Mutating a minibinder against a YdhG-like protein

The target is a YdhG-like domain-containing protein from Rhodobacterales.

Target sequence: MIRPDGWAEVFGELPRTLAATAGKLDDLVRRTAPAAVTVAYPGYRSMSYGVGPRKNSEGAAYIAAHSRRVNLGFYRGVSLDDPEGILEGTGAALRHVKLSAADFDAAPLEALVAVAFAERRAALGRT

Starting binder: MVKVSIPESYIEDVFVFLMGKKVKPKYNKKTKRISFEVREKDIDKYKDDGQEIFTKVLKKYIIR

This is the structural model for those sequences.
């Protein structure tokens, strides 16, 4: 799969294991939400995925790079159905899953991505 | 305006703080820090769901 525009600016210098993790997460998000609009934010070390290009109102999920992990995050994660209890975070809305390798179980993450995009489409009247 | 330089471990907290603001942070690969400029009043009035912890973190990392 061809990576989104700006991928190298965000993830291109990660260690091999973390780069593979980020790539697998990108495959997961864009397979689950094929119409996702992607925006690179190198200053946040992140790639945003949304129903449109606006992070605040249209963003559904993001992939963020840290030195020792990659996070799959959800801007409005507090409102997502999380039956397996895998989301972390203490803020008003943002929740994430922390990943250090590409061996993660994809199915629960796919479910969260699908719900996050459905939530954003419904909130903005874009069904 | 003040400049903040904060460790990358706070990336998501910076996301939330800067949400809705027209501020473009920069990442320094060598120091592993995120930097940005905001008005001091934006820091002083920030509330993250009833906790003042990140406001204190922001003030700690203001640079001159």
């Amino acid at each position: 799969m061809i990576r989104p525009d700006g991928w190298a600016e965000v993830f291109g210098e990660l260690p091999r294991t973390l780069a593979a993790t980020a790539g697998k997460l990108d495959d997961l998000v864009r397979r689950t939400a094929p119409a996702a609009v992607t925006v690179a934010y190198p200053g946040y070390r992140s790639m945003s995925y949304g129903v449109g290009p606006r992070k605040n109102s249209e963003g559904a999920a993001y992939i963020a790079a840290h030195s020792r992990r990659v996070n799959l995050g959800f801007y409005r994660g507090v409102s997502l159905d999380d039956p397996e209890g895998i989301l972390e975070g203490t803020g008003a809305a943002l929740r994430h899953v922390k990943l250090s390798a590409a061996d993660f179980d994809a199915a629960p993450l796919e479910a969260l991505v699908a719900v996050a995009f459905a939530e954003r489409r419904a909130a903005l009247g874009r069904t | 305006m003040v400049k903040v330089s904060i460790p990358e471990s706070y990336i998501e907290d910076v996301f939330v703080f800067l949400m809705g603001k027209k501020v473009k942070p920069k990442y320094n690969k060598k120091t592993k820090r995120i930097s940005f400029e905001v008005r001091e009043k934006d820091i002083d009035k920030y509330k993250d769901d009833g906790q003042e912890i990140f406001t204190k973190v922001l003030k700690k990392y203001i640079i001159r």

All structures and binding effects here are computed, not measured.

The binder's I11, in the first helix, rests against the target's Y44, R45 and H66. In the following loop, K22 has no steady contact and V23 grazes Y44. Does I11L/K22R/V23I weaken binding?

Prediction: No, it strengthens it, and this mutant becomes the baseline. L11 keeps the same neighbours and R22 stays free, while I23 and M19 gain backbone hydrogen bonds to the target's Y44. These may outweigh the loss of E8's salt bridge to the target's R45, though no single mutation can be credited.

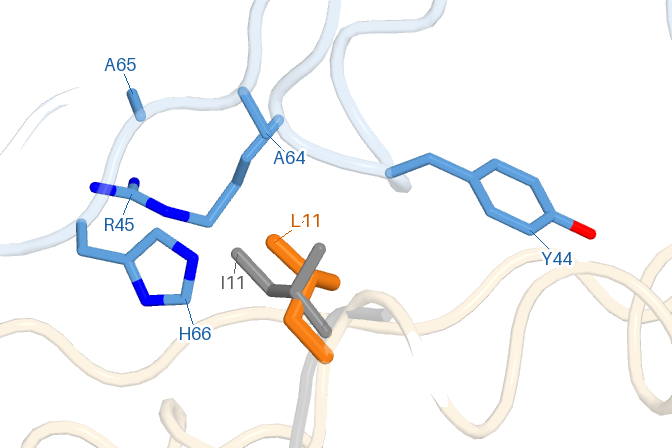
I11L beside the target's Y44, R45 and H66, with the old side chain gray, the new one orange and target residues blue. In every panel, a dashed line is a polar contact in that particular model; some don't hold up in repeat predictions, and the text doesn't count them.

In the same helix, E8 hydrogen-bonds to the target's H66 and S67, and F15 sits against its Y44, Y62 and L94. Y27, on the second strand, leans on the target's R45. Does E8Q/F15I/Y27I reduce affinity?

Prediction: Yes, sharply, and no reliable complex emerges. Removing two aromatic rings and a charge plausibly strips away too much of the interface.

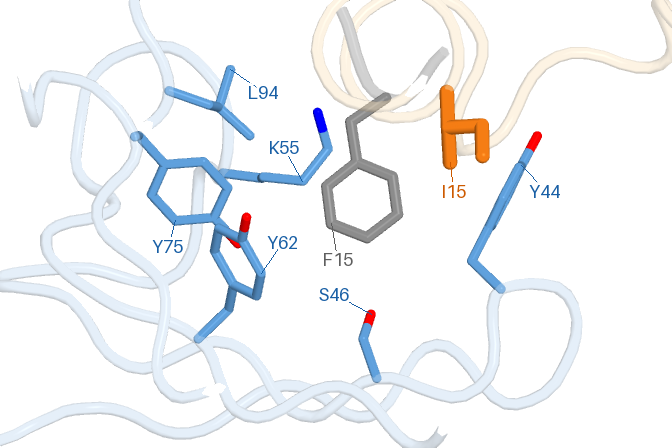
F15I near the target's Y44, Y62 and L94.

The binder's D48 and D49, in the second helix, make no lasting contact in the baseline. After D48E/D49N, does binding go down?

Prediction: Yes, it goes down. Neither new residue reaches the target. L11 and E12 lose some packing, but the contacts do not explain why.

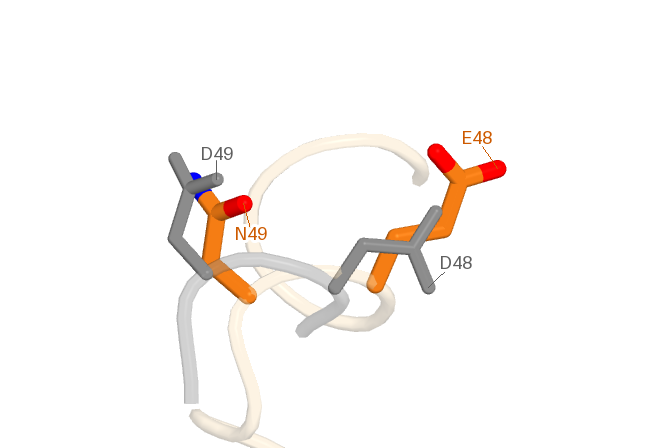
D48E/D49N, with no target residue close enough to draw.

L11 lies against the target's Y44, R45 and H66, while its neighbour E12 hydrogen-bonds to the target's Y62, H66, N71 and H96. Does L11Q/E12R weaken binding?

Prediction: Yes, greatly, leaving the binder's placement uncertain. Arginine reverses the charge and cannot accept hydrogen bonds as glutamate does, and glutamine makes a greasy contact polar. Either could be responsible.

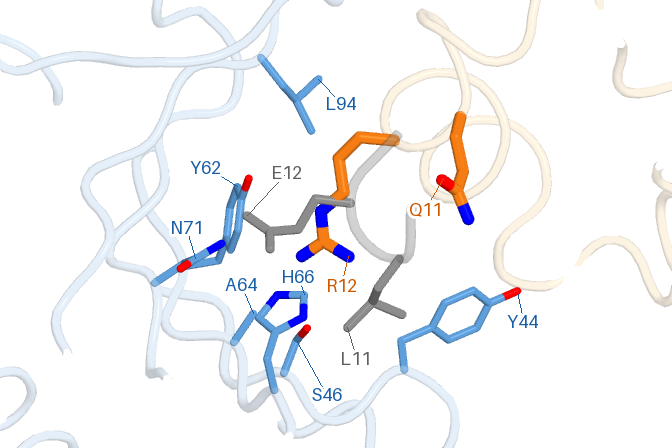
L11Q/E12R amid the target's Y44, Y62, H66 and N71.

E12 serves that polar cluster, and F15 covers the target's Y44, Y62 and L94 next door. Does E12M/F15H reduce affinity?

Prediction: Yes, by a wide margin, with no dependable pose. The chemistry seems backwards: a nonpolar chain faces hydrogen-bonding partners, and a polar ring faces a hydrophobic patch.

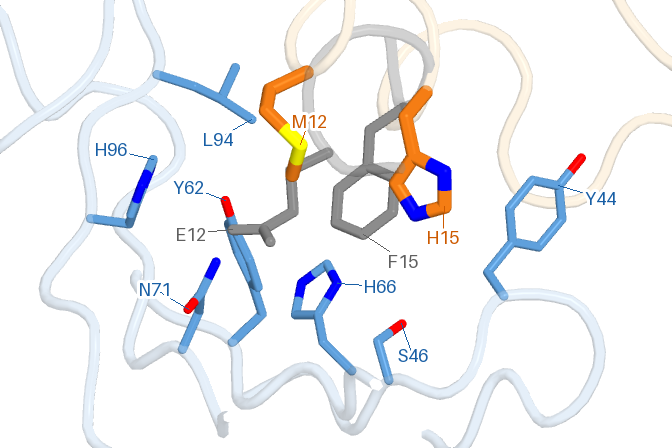
E12M/F15H with the target's Y44, Y62, H66, N71 and L94.

Besides its hydrogen bonds, E12 packs against the target's Y62, A64 and N71. After E12I alone, does binding go down?

Prediction: Yes, steeply, and the binder finds no convincing position. This one change is enough, probably because isoleucine offers bulk but no side-chain hydrogen bonds.

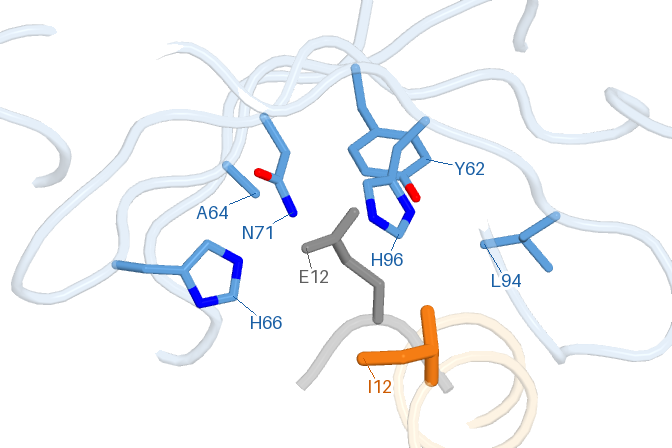
E12I facing the target's Y62, H66, N71 and H96.

F15's ring spans the target's Y44, Y62 and L94. Does F15S weaken binding?

Prediction: Yes, it does. Of those residues, serine reaches only Y44, and the binder's E12 loses its hydrogen bonds to Y62 and H96. The ring likely both fills the patch and steadies the helix against the target.

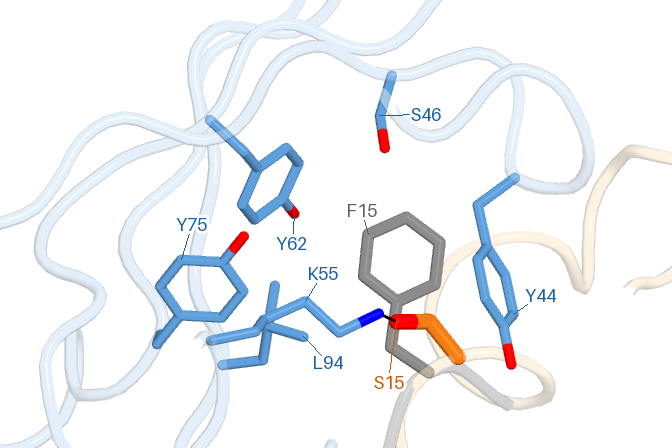
F15S beside the target's Y44, Y62 and L94.

V16, in the first helix, has no steady partner, and the loop residue Q51 just brushes the target's A92. Does V16D/Q51N reduce affinity?

Prediction: No, it raises it greatly, giving a new baseline. D16 rests against the target's L94, N51 makes no regular contact, and the binder shifts. E8 trades contacts with the target's H66 and S67 for the R45 salt bridge, and E12 now meets the target's R69. Aspartate is an odd partner for leucine, so the new seating may be what helps; neither mutation is tested alone.

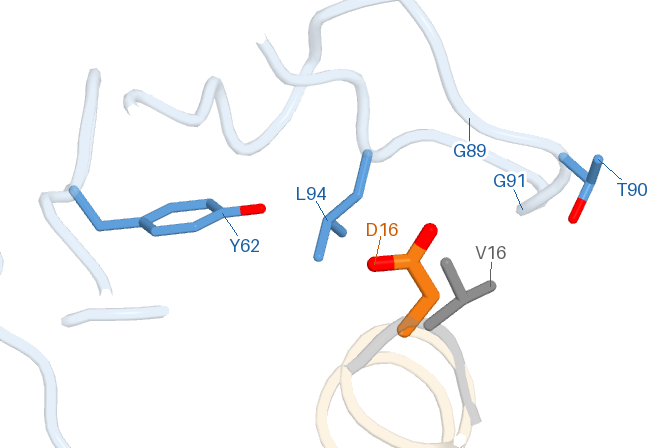
V16D near the target's G91 and L94, with the old binder laid onto the new pose.

S9, in the first helix, skims the target's S67, while I53 in the third helix stays clear of the target. After S9K/I53E, does binding go down?

Prediction: Yes, a long way. K9 only grazes the target's H66, E53 finds no partner, and the binder moves, separating E8 and L11 from the target's R45. Lysine may be unwelcome near the target's arginines, or glutamate may unsettle the binder's fold.

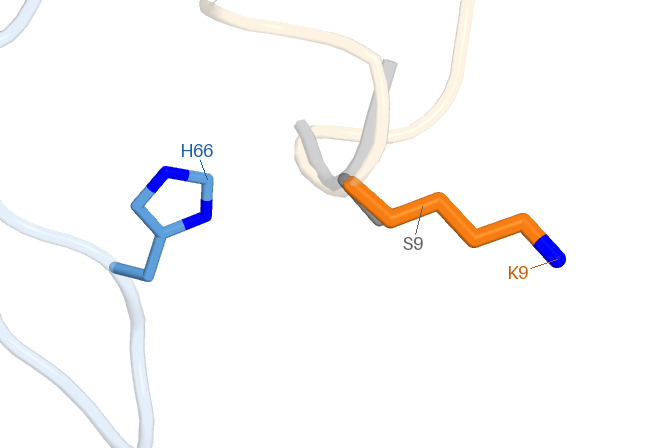
S9K beside the target's H66, with the old binder laid onto the new pose.

I6, on the binder's first strand, has no steady contact with the target. Does I6L weaken binding?

Prediction: No, binding looks about the same, and the baseline stays. L6 is also off the interface and of similar size, which may explain the tolerance, although L18 and M19 lose backbone hydrogen bonds to the target's Y44.

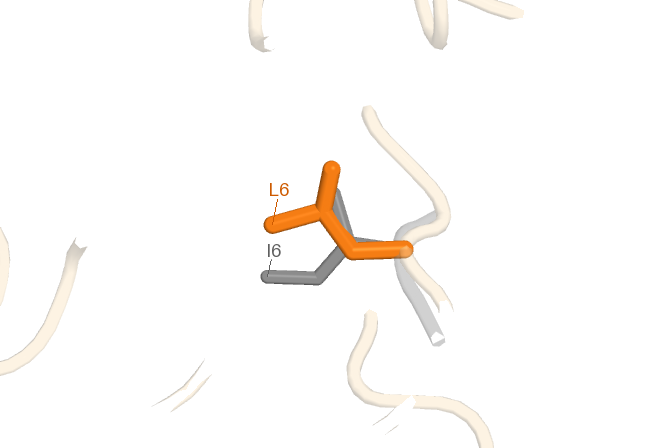
I6L, with no target residue close enough to draw.

E12 now forms a salt bridge with the target's R69 and a hydrogen bond with N71. F15 nestles among the target's Y44, Y62, A64, H66 and L94. Does E12D/F15W reduce affinity?

Prediction: Yes, severely, and no trustworthy arrangement is found. Both mutations keep the chemical class but change the size: aspartate may fall short of its partners, and tryptophan may crowd the site.

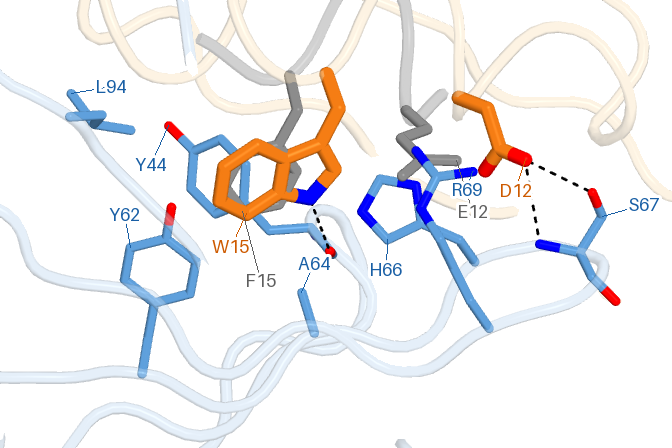
E12D/F15W among the target's Y44, Y62, H66, R69 and L94.

F54 sits in the binder's third helix, without a lasting target contact. After F54Q, does binding go down?

Prediction: No, it goes up, and the mutant is the new baseline. Q54 does not engage the target either, so the contacts leave this gain unexplained.

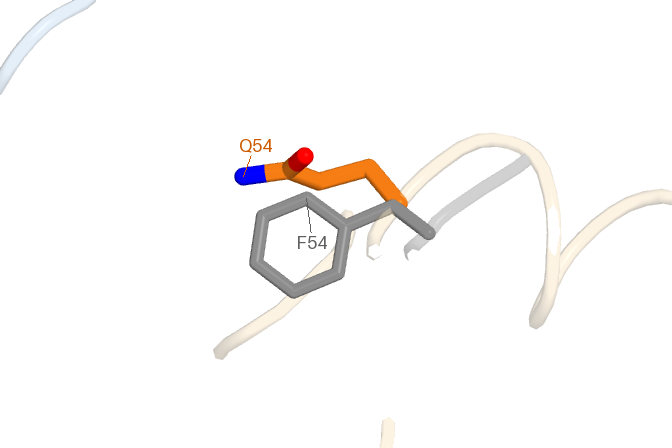
F54Q, with no target residue close enough to draw.

E8 forms a salt bridge with the target's R45, L11 touches R45 and H66, and I23's backbone bonds to the target's Y44. Does E8A/L11M/I23L weaken binding?

Prediction: No, binding looks essentially unaffected, so the baseline is kept. A8 hardly reaches R45, M11 turns to Y44, and L23 retains the backbone bond. The binder's Y27 gains a hydrogen bond to the target's E13. The salt bridge appears dispensable, at least with these accompanying changes.

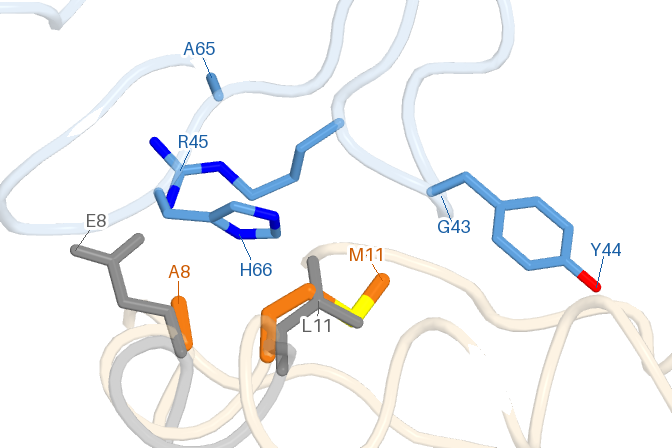
E8A/L11M near the target's Y44, R45 and H66.

L18, in the first helix, holds the target's Y44 through packing and a backbone hydrogen bond, while Y27 lies against the target's R45. Does L18Y/Y27W reduce affinity?

Prediction: Yes, heavily, with no well-defined complex. Both replacements are larger and may not fit around Y44 and R45.

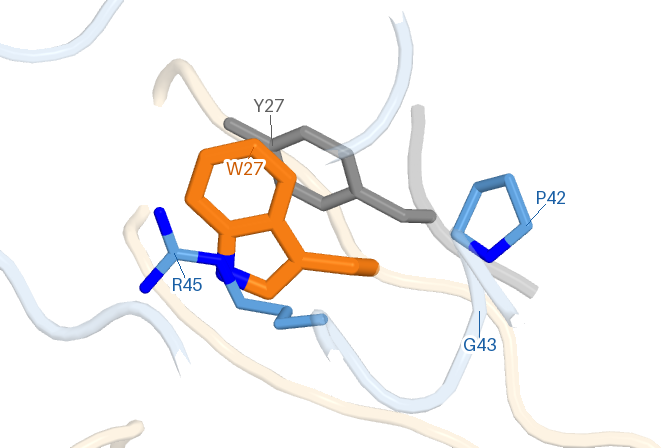
Y27W beside the target's P42, G43 and R45.

E8 pairs with the target's R45, L18 rests on its Y44, and K26, on the second strand, brushes its G43. After E8D/L18K/K26W, does binding go down?

Prediction: Yes, drastically, and the docking becomes unreliable. Since an earlier mutant tolerates alanine at position 8, a charge in place of L18 or the bulk of W26 is the likelier cause.

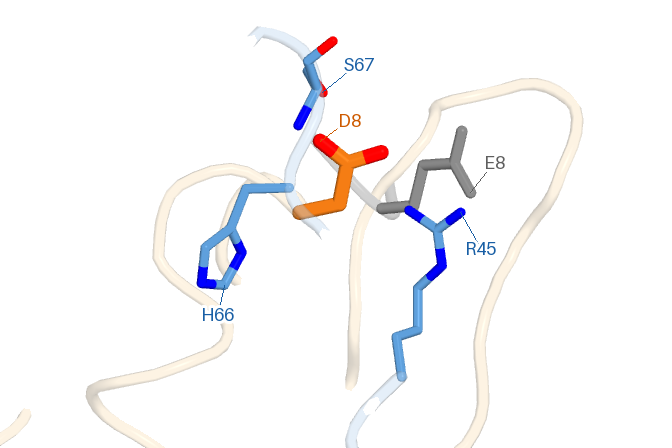
E8D near the target's R45, H66 and S67, with the mutant laid onto the earlier pose.

K26 has only that glancing contact with the target's G43, and Y27 lies along the target's R45. Does K26M/Y27E weaken binding?

Prediction: Yes, very much, leaving no credible pose. Glutamate could in principle pair with arginine, but the tyrosine's flat ring may matter more. M26 could also contribute.

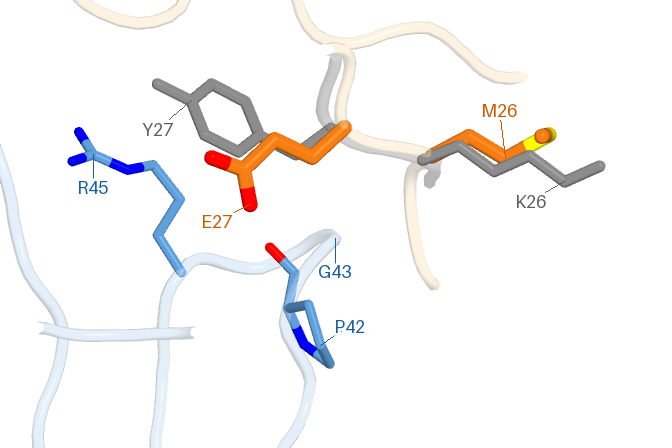
K26M/Y27E by the target's P42, G43 and R45, with the mutant laid onto the earlier pose.

F15 contacts the target's Y44, Y62, A64 and L94, while K32, on the third strand, has no steady partner. Does F15M/K32R reduce affinity?

Prediction: Yes, it reduces it. M15 keeps most of those neighbours but loses A64. R32 touches the target's S67 and brings positive charge close to R45. Looser packing, repulsion or both could explain the drop.

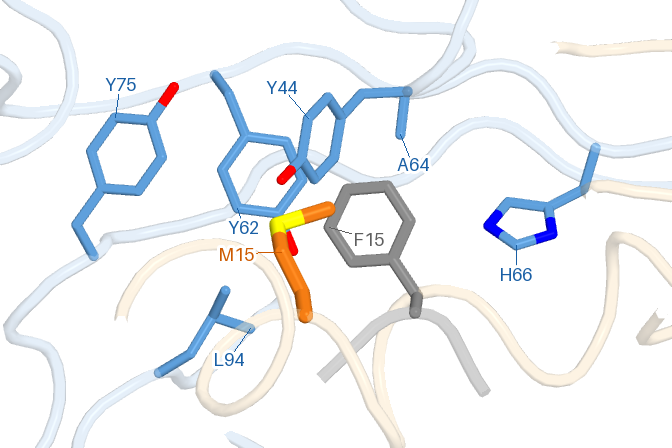
F15M among the target's Y44, Y62, A64 and L94.

The best design carries I11L/V16D/K22R/V23I/Q51N/F54Q. It is predicted to bind far better than the starting binder, with a confidently modelled interface.

Final binder: MVKVSIPESYLEDVFDFLMGKRIKPKYNKKTKRISFEVREKDIDKYKDDGNEIQTKVLKKYIIR

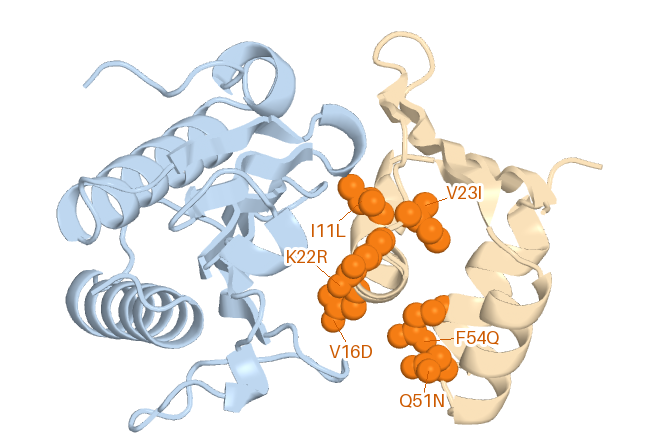
The final complex, with the target pale blue, the binder pale orange and side chains that differ from the start as orange spheres.

The predictions favor a binder whose first helix presents glutamate at position 12, reaching the target's H66, R69 and N71, and phenylalanine at 15, covering its Y44, Y62, A64 and L94. Every mutant that replaces either does worse, and single mutations support both.

Around that pair, they favor nonpolar side chains: leucine at 11 near the target's R45 and H66, and L18, M19, I23 and P25 around its Y44, where the binder's backbone also supplies hydrogen bonds. Tyrosine at 27 looks worth keeping against R45, although it is only ever changed alongside other residues. D16 with N51, and Q54, are favored for less clear reasons, while position 8 seems able to give up its charge.

The predictions argue against shortening E12 or removing its negative charge, and against resizing F15. More tentatively, they disfavor bulky or charged replacements at 18 and 27 and new basic side chains near the target's arginines.